# Designing a minibinder for a sigma-70 family sigma factor

The target is a sigma-70 family RNA polymerase sigma factor.

Target sequence: MTETSIRPTPRTTAFSLIKTTALDHVAHCDHSEDEPPPPNREMYNDLTSVLENWHAADTLREDSLLLAEWLAVELCGYLYGQLNQDRGRFDQWLRDFGDQVCRSQMHAHPAGPTAVEIMSVVADGLATRSDGLARQRLVRIGVPYLHYVRQDHAVEDAREIALTFALWAGPQLAELMHRDAVRINAYLDSRIS

Starting binder sequence: MEEEFKKIKEEVKGADLEEVKELMRKIYEKMMESKDPDSGQIYLMMLRFIRFVFFRSNKNKEDHREVQSMYVKFLFEFREKFRDQ

In silico complex, binder last:
């Protein structure tokens, strides 16, 4: 069976990232805490290529915002699933996430605090079913690079925001699916189709 | 708003860490004096912009982390102030 190749969309990119990071988590979950898993350079390069494509097509701003929104909605859903829909536990998780982002030796990039902010807006919109107001606030956040800053960093900013979400969302999904690669693939393939 | 961001961009490009922190504190004070979250969001947008510009104009990684930590603190205080709105 031959699949027709089409331009990556924010939705298919989001679920491909989550699939990669979830399956990487399953493959490496037996590692010691003192031995972090290796970086996934193929995923990094593939995402960069998608973002460069959107940049060349002059759609990066809109598509990267939609990508971040898809990733944040999925992460929020996985977290609520793990936290028994408890908003107080979610708010505490978000504070802990914000602290980790600020203390990370690997993350001095401003994308980390931006991901925290996007997450909080998405979570509020889902909790209040106020999707219109959430979307307005997301546009104001200006996911990856505000047009008031030079566009030569827009691909980098979009990439770092998306990777922040994917690196958290994949492991959360994997744990929710009991580290079962068959369940992970079935779920994500159903979301892609 | 474009004029204000251009002014902020030029001010931050020439600033050291302590000057940036003082600018962020002044904007934070305006943010926390706001009557509603939409008005306060404009100041949060300025704080967001400042840290992106500073990241590009300053090479010291510890200075970057200090500005990011300051922003996240202000973000959560803003969120708490308007929690039920």
């Amino acid at each position: 069976m031959t699949e027709t190749s089409i331009r990556p969309t924010p939705r298919t990119t989001a679920f491909s990232l989550i699939k990669t990071t979830a399956l990487d988590h399953v493959a490496h979950c037996d590692h010691s805490e003192d031995e972090p898993p290796p970086p996934n350079r193929e995923m990094y390069n593939d995402l960069t290529s998608v973002l460069e494509n959107w940049h060349a097509a002059d759609t990066l701003r809109e598509d990267s915002l939609l990508l971040a929104e898809w990733l944040a909605v999925e992460l929020c859903g996985y977290l609520y699933g793990q936290l028994n829909q408890d908003r107080g536990r979610f708010d505490q998780w978000l504070r802990d996430f914000g602290d980790q982002v600020c203390r990370s030796q690997m993350h001095a990039h401003p994308a980390g605090p931006t991901a925290v902010e996007i997450m909080s807006v998405v979570a509020d919109g889902l909790a209040t079913r106020s999707d219109g107001l959430a979307r307005q606030r997301l546009v104001r956040i200006g996911v990856p690079y505000l047009h008031y800053v030079r566009q030569d960093h827009a691909v980098e900013d979009a990439r770092e925001i998306a990777l922040t979400f994917a690196l958290w969302a994949g492991p959360q999904l994997a744990e929710l699916m009991h580290r079962d690669a068959v369940r992970i693939n079935a779920y994500l393939d159903s979301r892609i189709s | 708003m474009e004029e204000e961001f251009k002014k902020i961009k030029e001010e931050v490009k020439g600033a050291d860490l302590e000057e940036v922190k003082e600018l962020m504190r002044k904007i934070y004070e305006k943010m926390m004096e706001s009557k509603d979250p939409d008005s306060g969001q404009i100041y949060l947008m300025m704080l967001r912009f400042i840290r992106f510009v500073f990241f590009r104009s300053n090479k010291n990684k510890e200075d970057h982390r200090e500005v990011q930590s300051m922003y996240v603190k202000f973000l959560f205080e803003f969120r708490e102030k308007f929690r039920d709105q």

All structures and outcomes here are computed predictions, untested by experiment.

## Helix 4 and the interface edges

Trial 1. How does F5M/F76Y change the starting binder?

Result: It is predicted to bind worse. In helix 1, F5 packs against target Y148, while methionine finds no lasting contact. In helix 4, the new tyrosine still touches target R95 and V116 but trades packing on L94 for a hydrogen bond to its backbone. Either loss of nonpolar contact could be responsible.

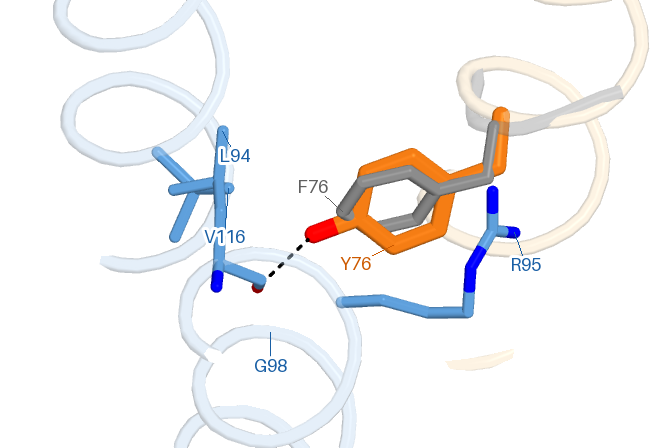
F76Y, with the old side chain gray, the new one orange and target L94, R95, G98 and V116 blue. In every panel, a dashed line is a polar contact in that particular model; a bond that most other predictions lack is treated as absent in the text.

Trial 2. What does P37Y do in helix 3?

Result: The variant is a far poorer predicted binder, with no reliable placement on the target. Binder P37 only grazes target R137, so lost contacts do not explain this.

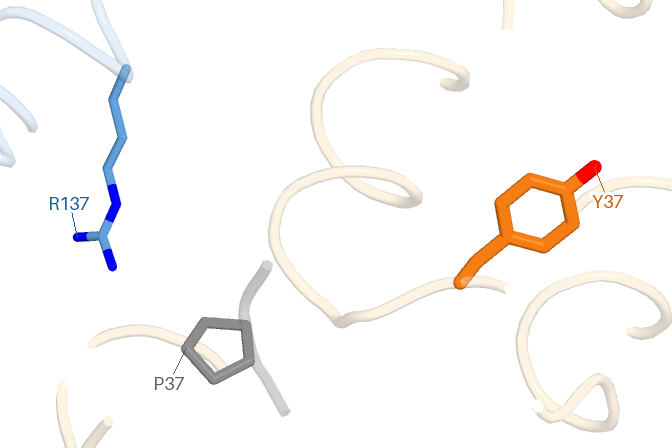
P37Y near target R137, overlaid on the earlier pose.

Trial 3. What follows from Y71F/L75K in helix 4?

Result: The pair is predicted to bind far worse, and the pose becomes uncertain. Binder Y71 packs against target P113 and hydrogen-bonds to E117, which binder L75 also touches. One mutation removes a hydroxyl and the other puts charge at a packing position, but their effects cannot be separated.

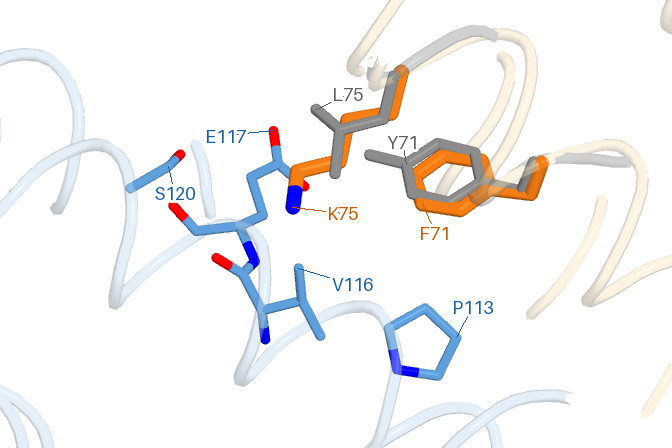
Y71F/L75K near target P113, V116, E117 and S120, overlaid on the earlier pose.

Trial 4. How does P37Y/Y71H fare?

Result: This too is a far poorer predicted binder, lacking a dependable pose. Histidine has less reach than tyrosine toward target E117, but P37Y alone does similar damage, so its own effect is unknown.

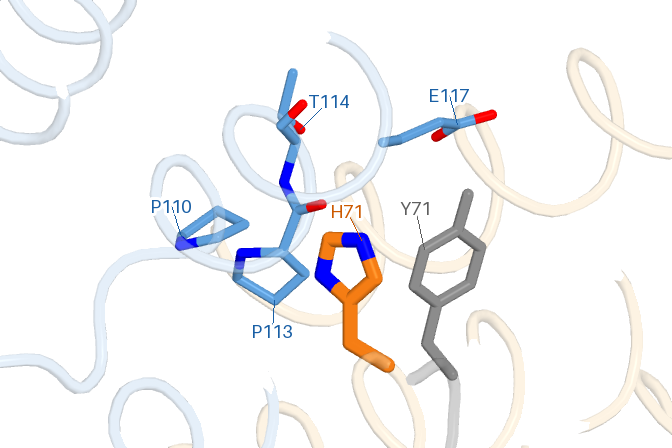
Y71H near target P110, P113, T114 and E117, overlaid on the earlier pose.

## The charged contacts of helices 3 and 4

Trial 5. What happens with R48K in helix 3?

Result: The binder is predicted to bind worse. Lysine keeps the salt bridge to target E117, but its backbone hydrogen bond moves from target R140 to I141, and it packs against P144 instead of E117 and I141. Arginine's broader head may fit this particular arrangement better.

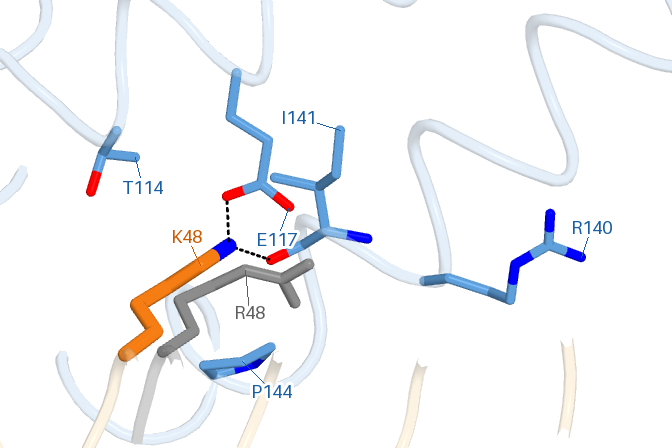
R48K with target T114, E117, R140, I141 and P144.

Trial 6. What is the effect of L44V/R79H?

Result: The variant is predicted to bind far worse and has no trustworthy pose. Binder L44 only brushes target E117, whereas R79 in helix 4 forms salt bridges with target D91 and D124. Short, mostly neutral histidine is unlikely to replace them, making it the likelier, though unproven, cause.

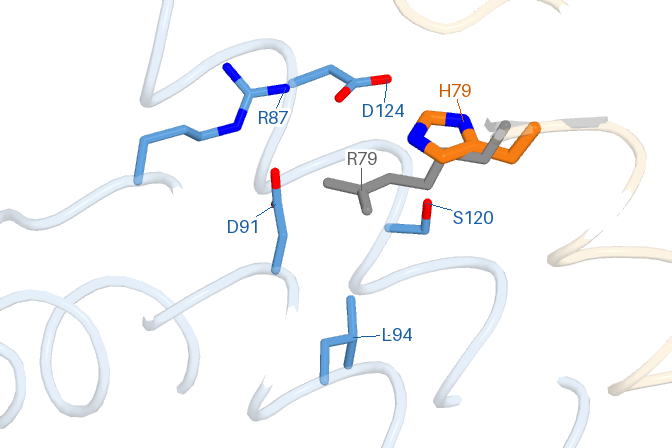
R79H with target R87, D91, L94, S120 and D124.

Trial 7. Where does D38Q in helix 3 lead?

Result: It gives a better predicted binder and becomes the running best. The salt bridge to target R137 disappears, and glutamine makes no persistent contact. The pose shifts, bringing binder R48, F52 and R56 to target H147 while R48 leaves target R140 and I141. Any benefit presumably comes from this repositioning.

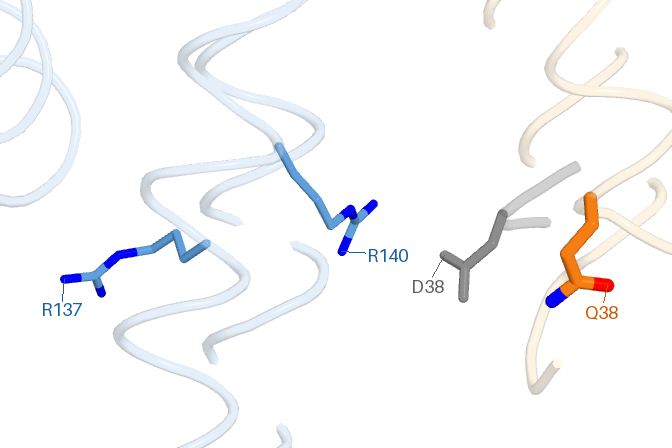
D38Q with target R137 and R140.

Trial 8. With Q38 in place, what does S69R/Y71V do?

Result: The pair is predicted to bind far worse than the running best, with no clear pose. Binder S69 lies just against target C102, where a bulky arginine may not fit. Valine also gives up tyrosine's hydrogen bond to target E117, and this trial cannot apportion the effect.

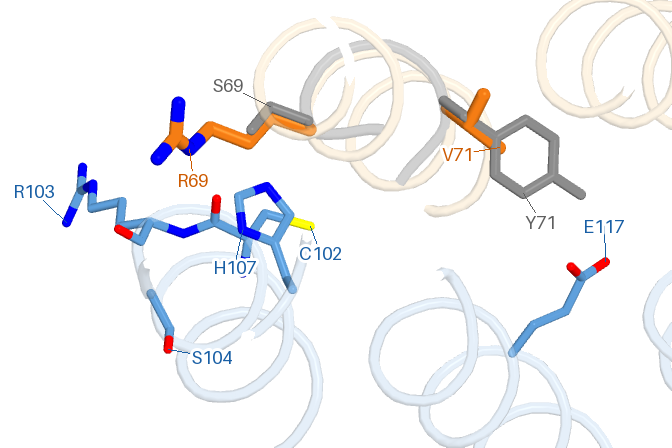
S69R/Y71V near target C102, R103, S104 and E117, overlaid on the earlier pose.

## The face toward target E117 and R137

Trial 9. How does the running best respond to P37Y/N58D?

Result: It is predicted to bind better, and both mutations are carried forward. Unlike proline, Y37 packs against target R137 and hydrogen-bonds to it, a natural pairing of an aromatic ring with arginine. Binder Q41 gains a hydrogen bond to target R140. Loop position 58 has no stable contact before or after. The contrast with trial 2 suggests that Y37 depends on Q38, D58 or both.

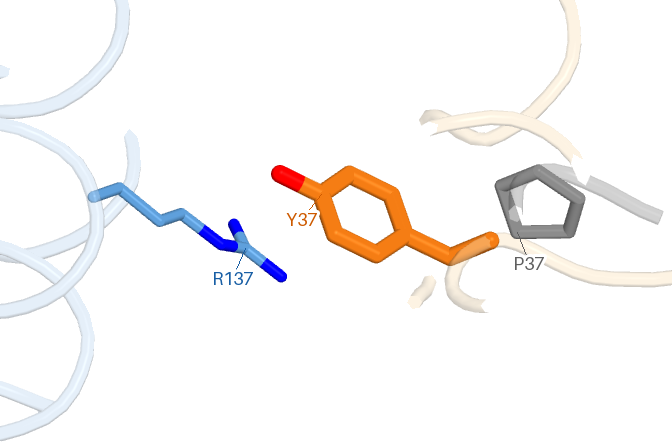
P37Y with target R137.

Trial 10. What does R48K do on this background?

Result: It makes a far poorer predicted binder. Lysine again keeps the salt bridge to target E117 and moves toward the I141 backbone and P144. Binder Y37 and Q41 lose their hydrogen bonds to target R137 and R140, which may outweigh the packing gained elsewhere.

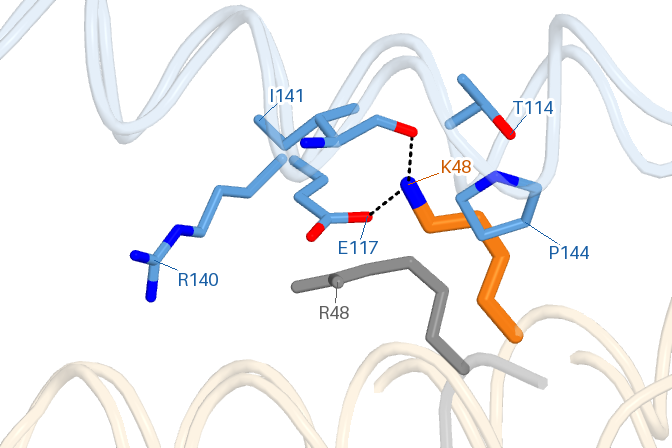
R48K with target T114, E117, R140, I141 and P144.

Trial 11. And what about R48K/Y71V?

Result: Together they are predicted to bind better, giving a new running best. The pose shifts, and K48 packs against target P113 and T114 while keeping its salt bridge to E117. V71 touches target P113 instead of E117, and binder L44 now packs against E117.

Only Y71V separates this variant from trial 10, so valine makes the difference when lysine is present. Removing the large ring plausibly lets helix 3 settle closer to this patch.

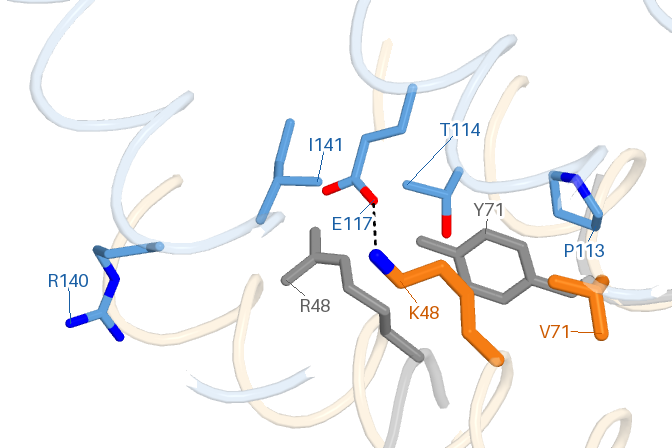
R48K/Y71V with target P113, T114, E117, R140 and I141.

## Around target P110, R140 and V149

Trial 12. What comes of F52A in helix 3?

Result: The variant is predicted to bind about as well, so the running best stands. Phenylalanine packs against target P110, A111 and R150, while alanine only skims the area. New contacts from binder F5 to target Y148 and from binder K48 to target T114 may compensate.

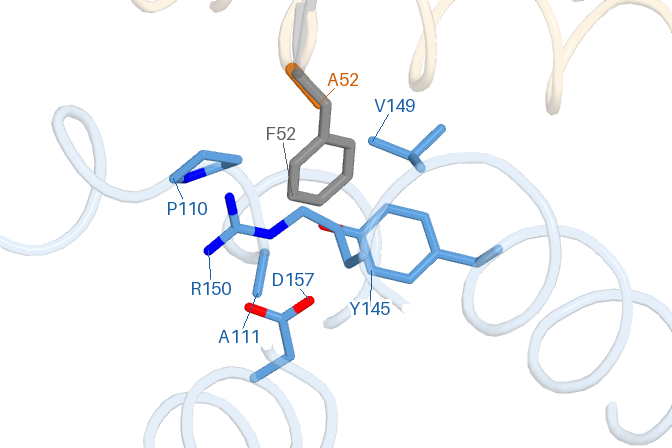
F52A with target P110, A111, V149 and R150.

Trial 13. How does Q38E/F55Y compare?

Result: It is an equally good predicted binder, more or less, and is not kept. E38 retains the backbone hydrogen bond to target R140 and adds a salt bridge to R137. Loop residue Y55 reaches target H107 and P110, where phenylalanine has no regular contact. The extra contacts bring no evident gain.

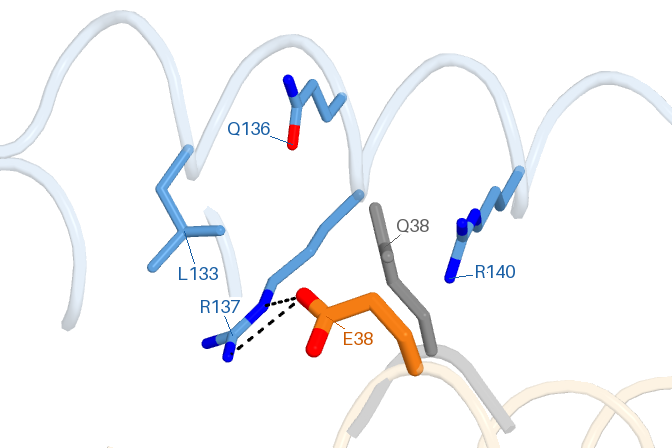
Q38E with target L133, Q136, R137 and R140.

Trial 14. What does Q38D/Q85W do?

Result: This pair is predicted to bind far worse, and no pose is convincing. Binder Q38 hydrogen-bonds to target R140 through its backbone, and terminal Q85 hardly meets target R137. Restoring aspartate may undo the gain of trial 7, but the bulky tryptophan could also be responsible.

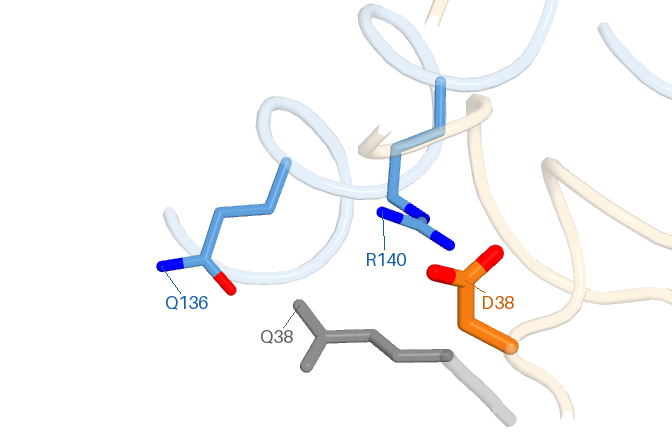
Q38D near target Q136 and R140, overlaid on the earlier pose.

Trial 15. What changes with F5L/F55Y?

Result: The variant is predicted to bind much as before and is set aside. Leucine packs against target Y148 where F5 meets V149, and binder F52 picks up V149. Y55 makes no lasting contact this time. This edge seems to accept either hydrophobic side chain at position 5.

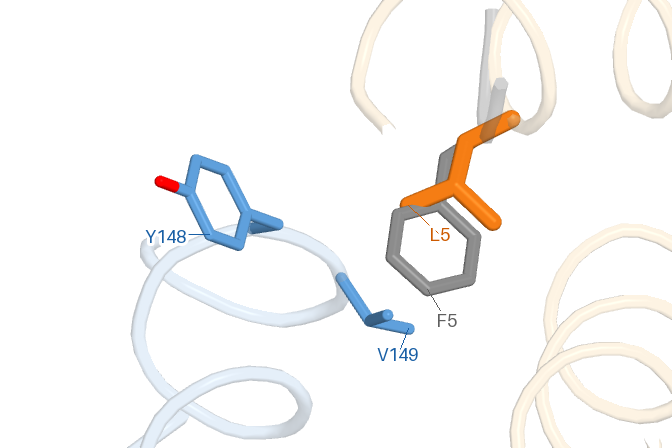
F5L with target Y148 and V149.

Trial 16. How does R51Y/E80D fare?

Result: It is a poorer predicted binder, leaving the running best unchanged. In helix 3, tyrosine extends arginine's packing on target P110 to H109 and P113, while binder F52 loses target A111. In helix 4, the shorter D80 withdraws from the like charge of target D91. Both mutations look locally helpful, so the contacts offer no clear explanation.

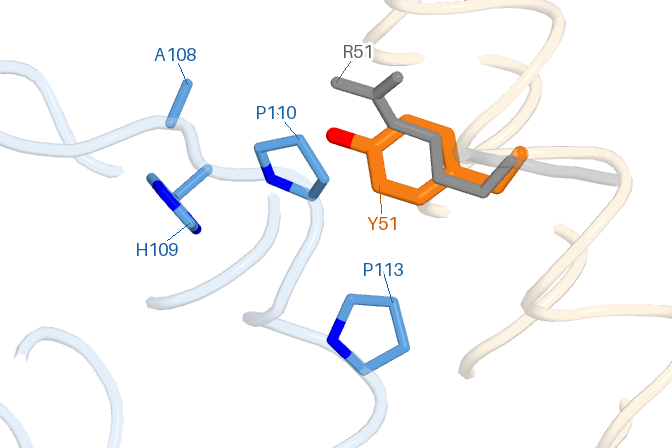
R51Y with target A108, H109, P110 and P113.

## What the target wants

The best design comes from trial 11 and carries P37Y/D38Q/R48K/N58D/Y71V. It is predicted to bind far better than the start, with a confidently modelled interface.

Final binder sequence: MEEEFKKIKEEVKGADLEEVKELMRKIYEKMMESKDYQSGQIYLMMLKFIRFVFFRSDKNKEDHREVQSMVVKFLFEFREKFRDQ

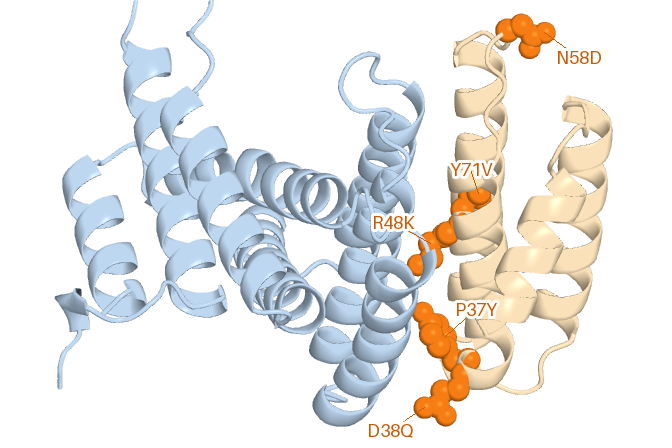
The final complex, with the target pale blue, the binder pale orange and the changed side chains as orange spheres.

The predictions favor a nonpolar face on binder helix 4, with V71, V72, L75 and F76 covering target L94, G98, C102, P113 and V116. Positive side chains flank it: binder R79 pairs with target D91 and D124, and binder K48 with target E117. Lysine at 48 is favored only alongside the small V71.

Near target R137 and R140, the predictions favor an aromatic Y37 and a hydrogen-bonding Q41, with glutamine or possibly glutamate at 38 rather than aspartate. Binder positions 5, 52 and 55 appear more tolerant, and added contacts alone do not ensure a better predicted binder.

Avoid K48 with Y71, and P37Y on the unchanged starting sequence. Charge at binder position 75, bulk at 69 and histidine at 79 also warrant caution, though each is tested only in a pair.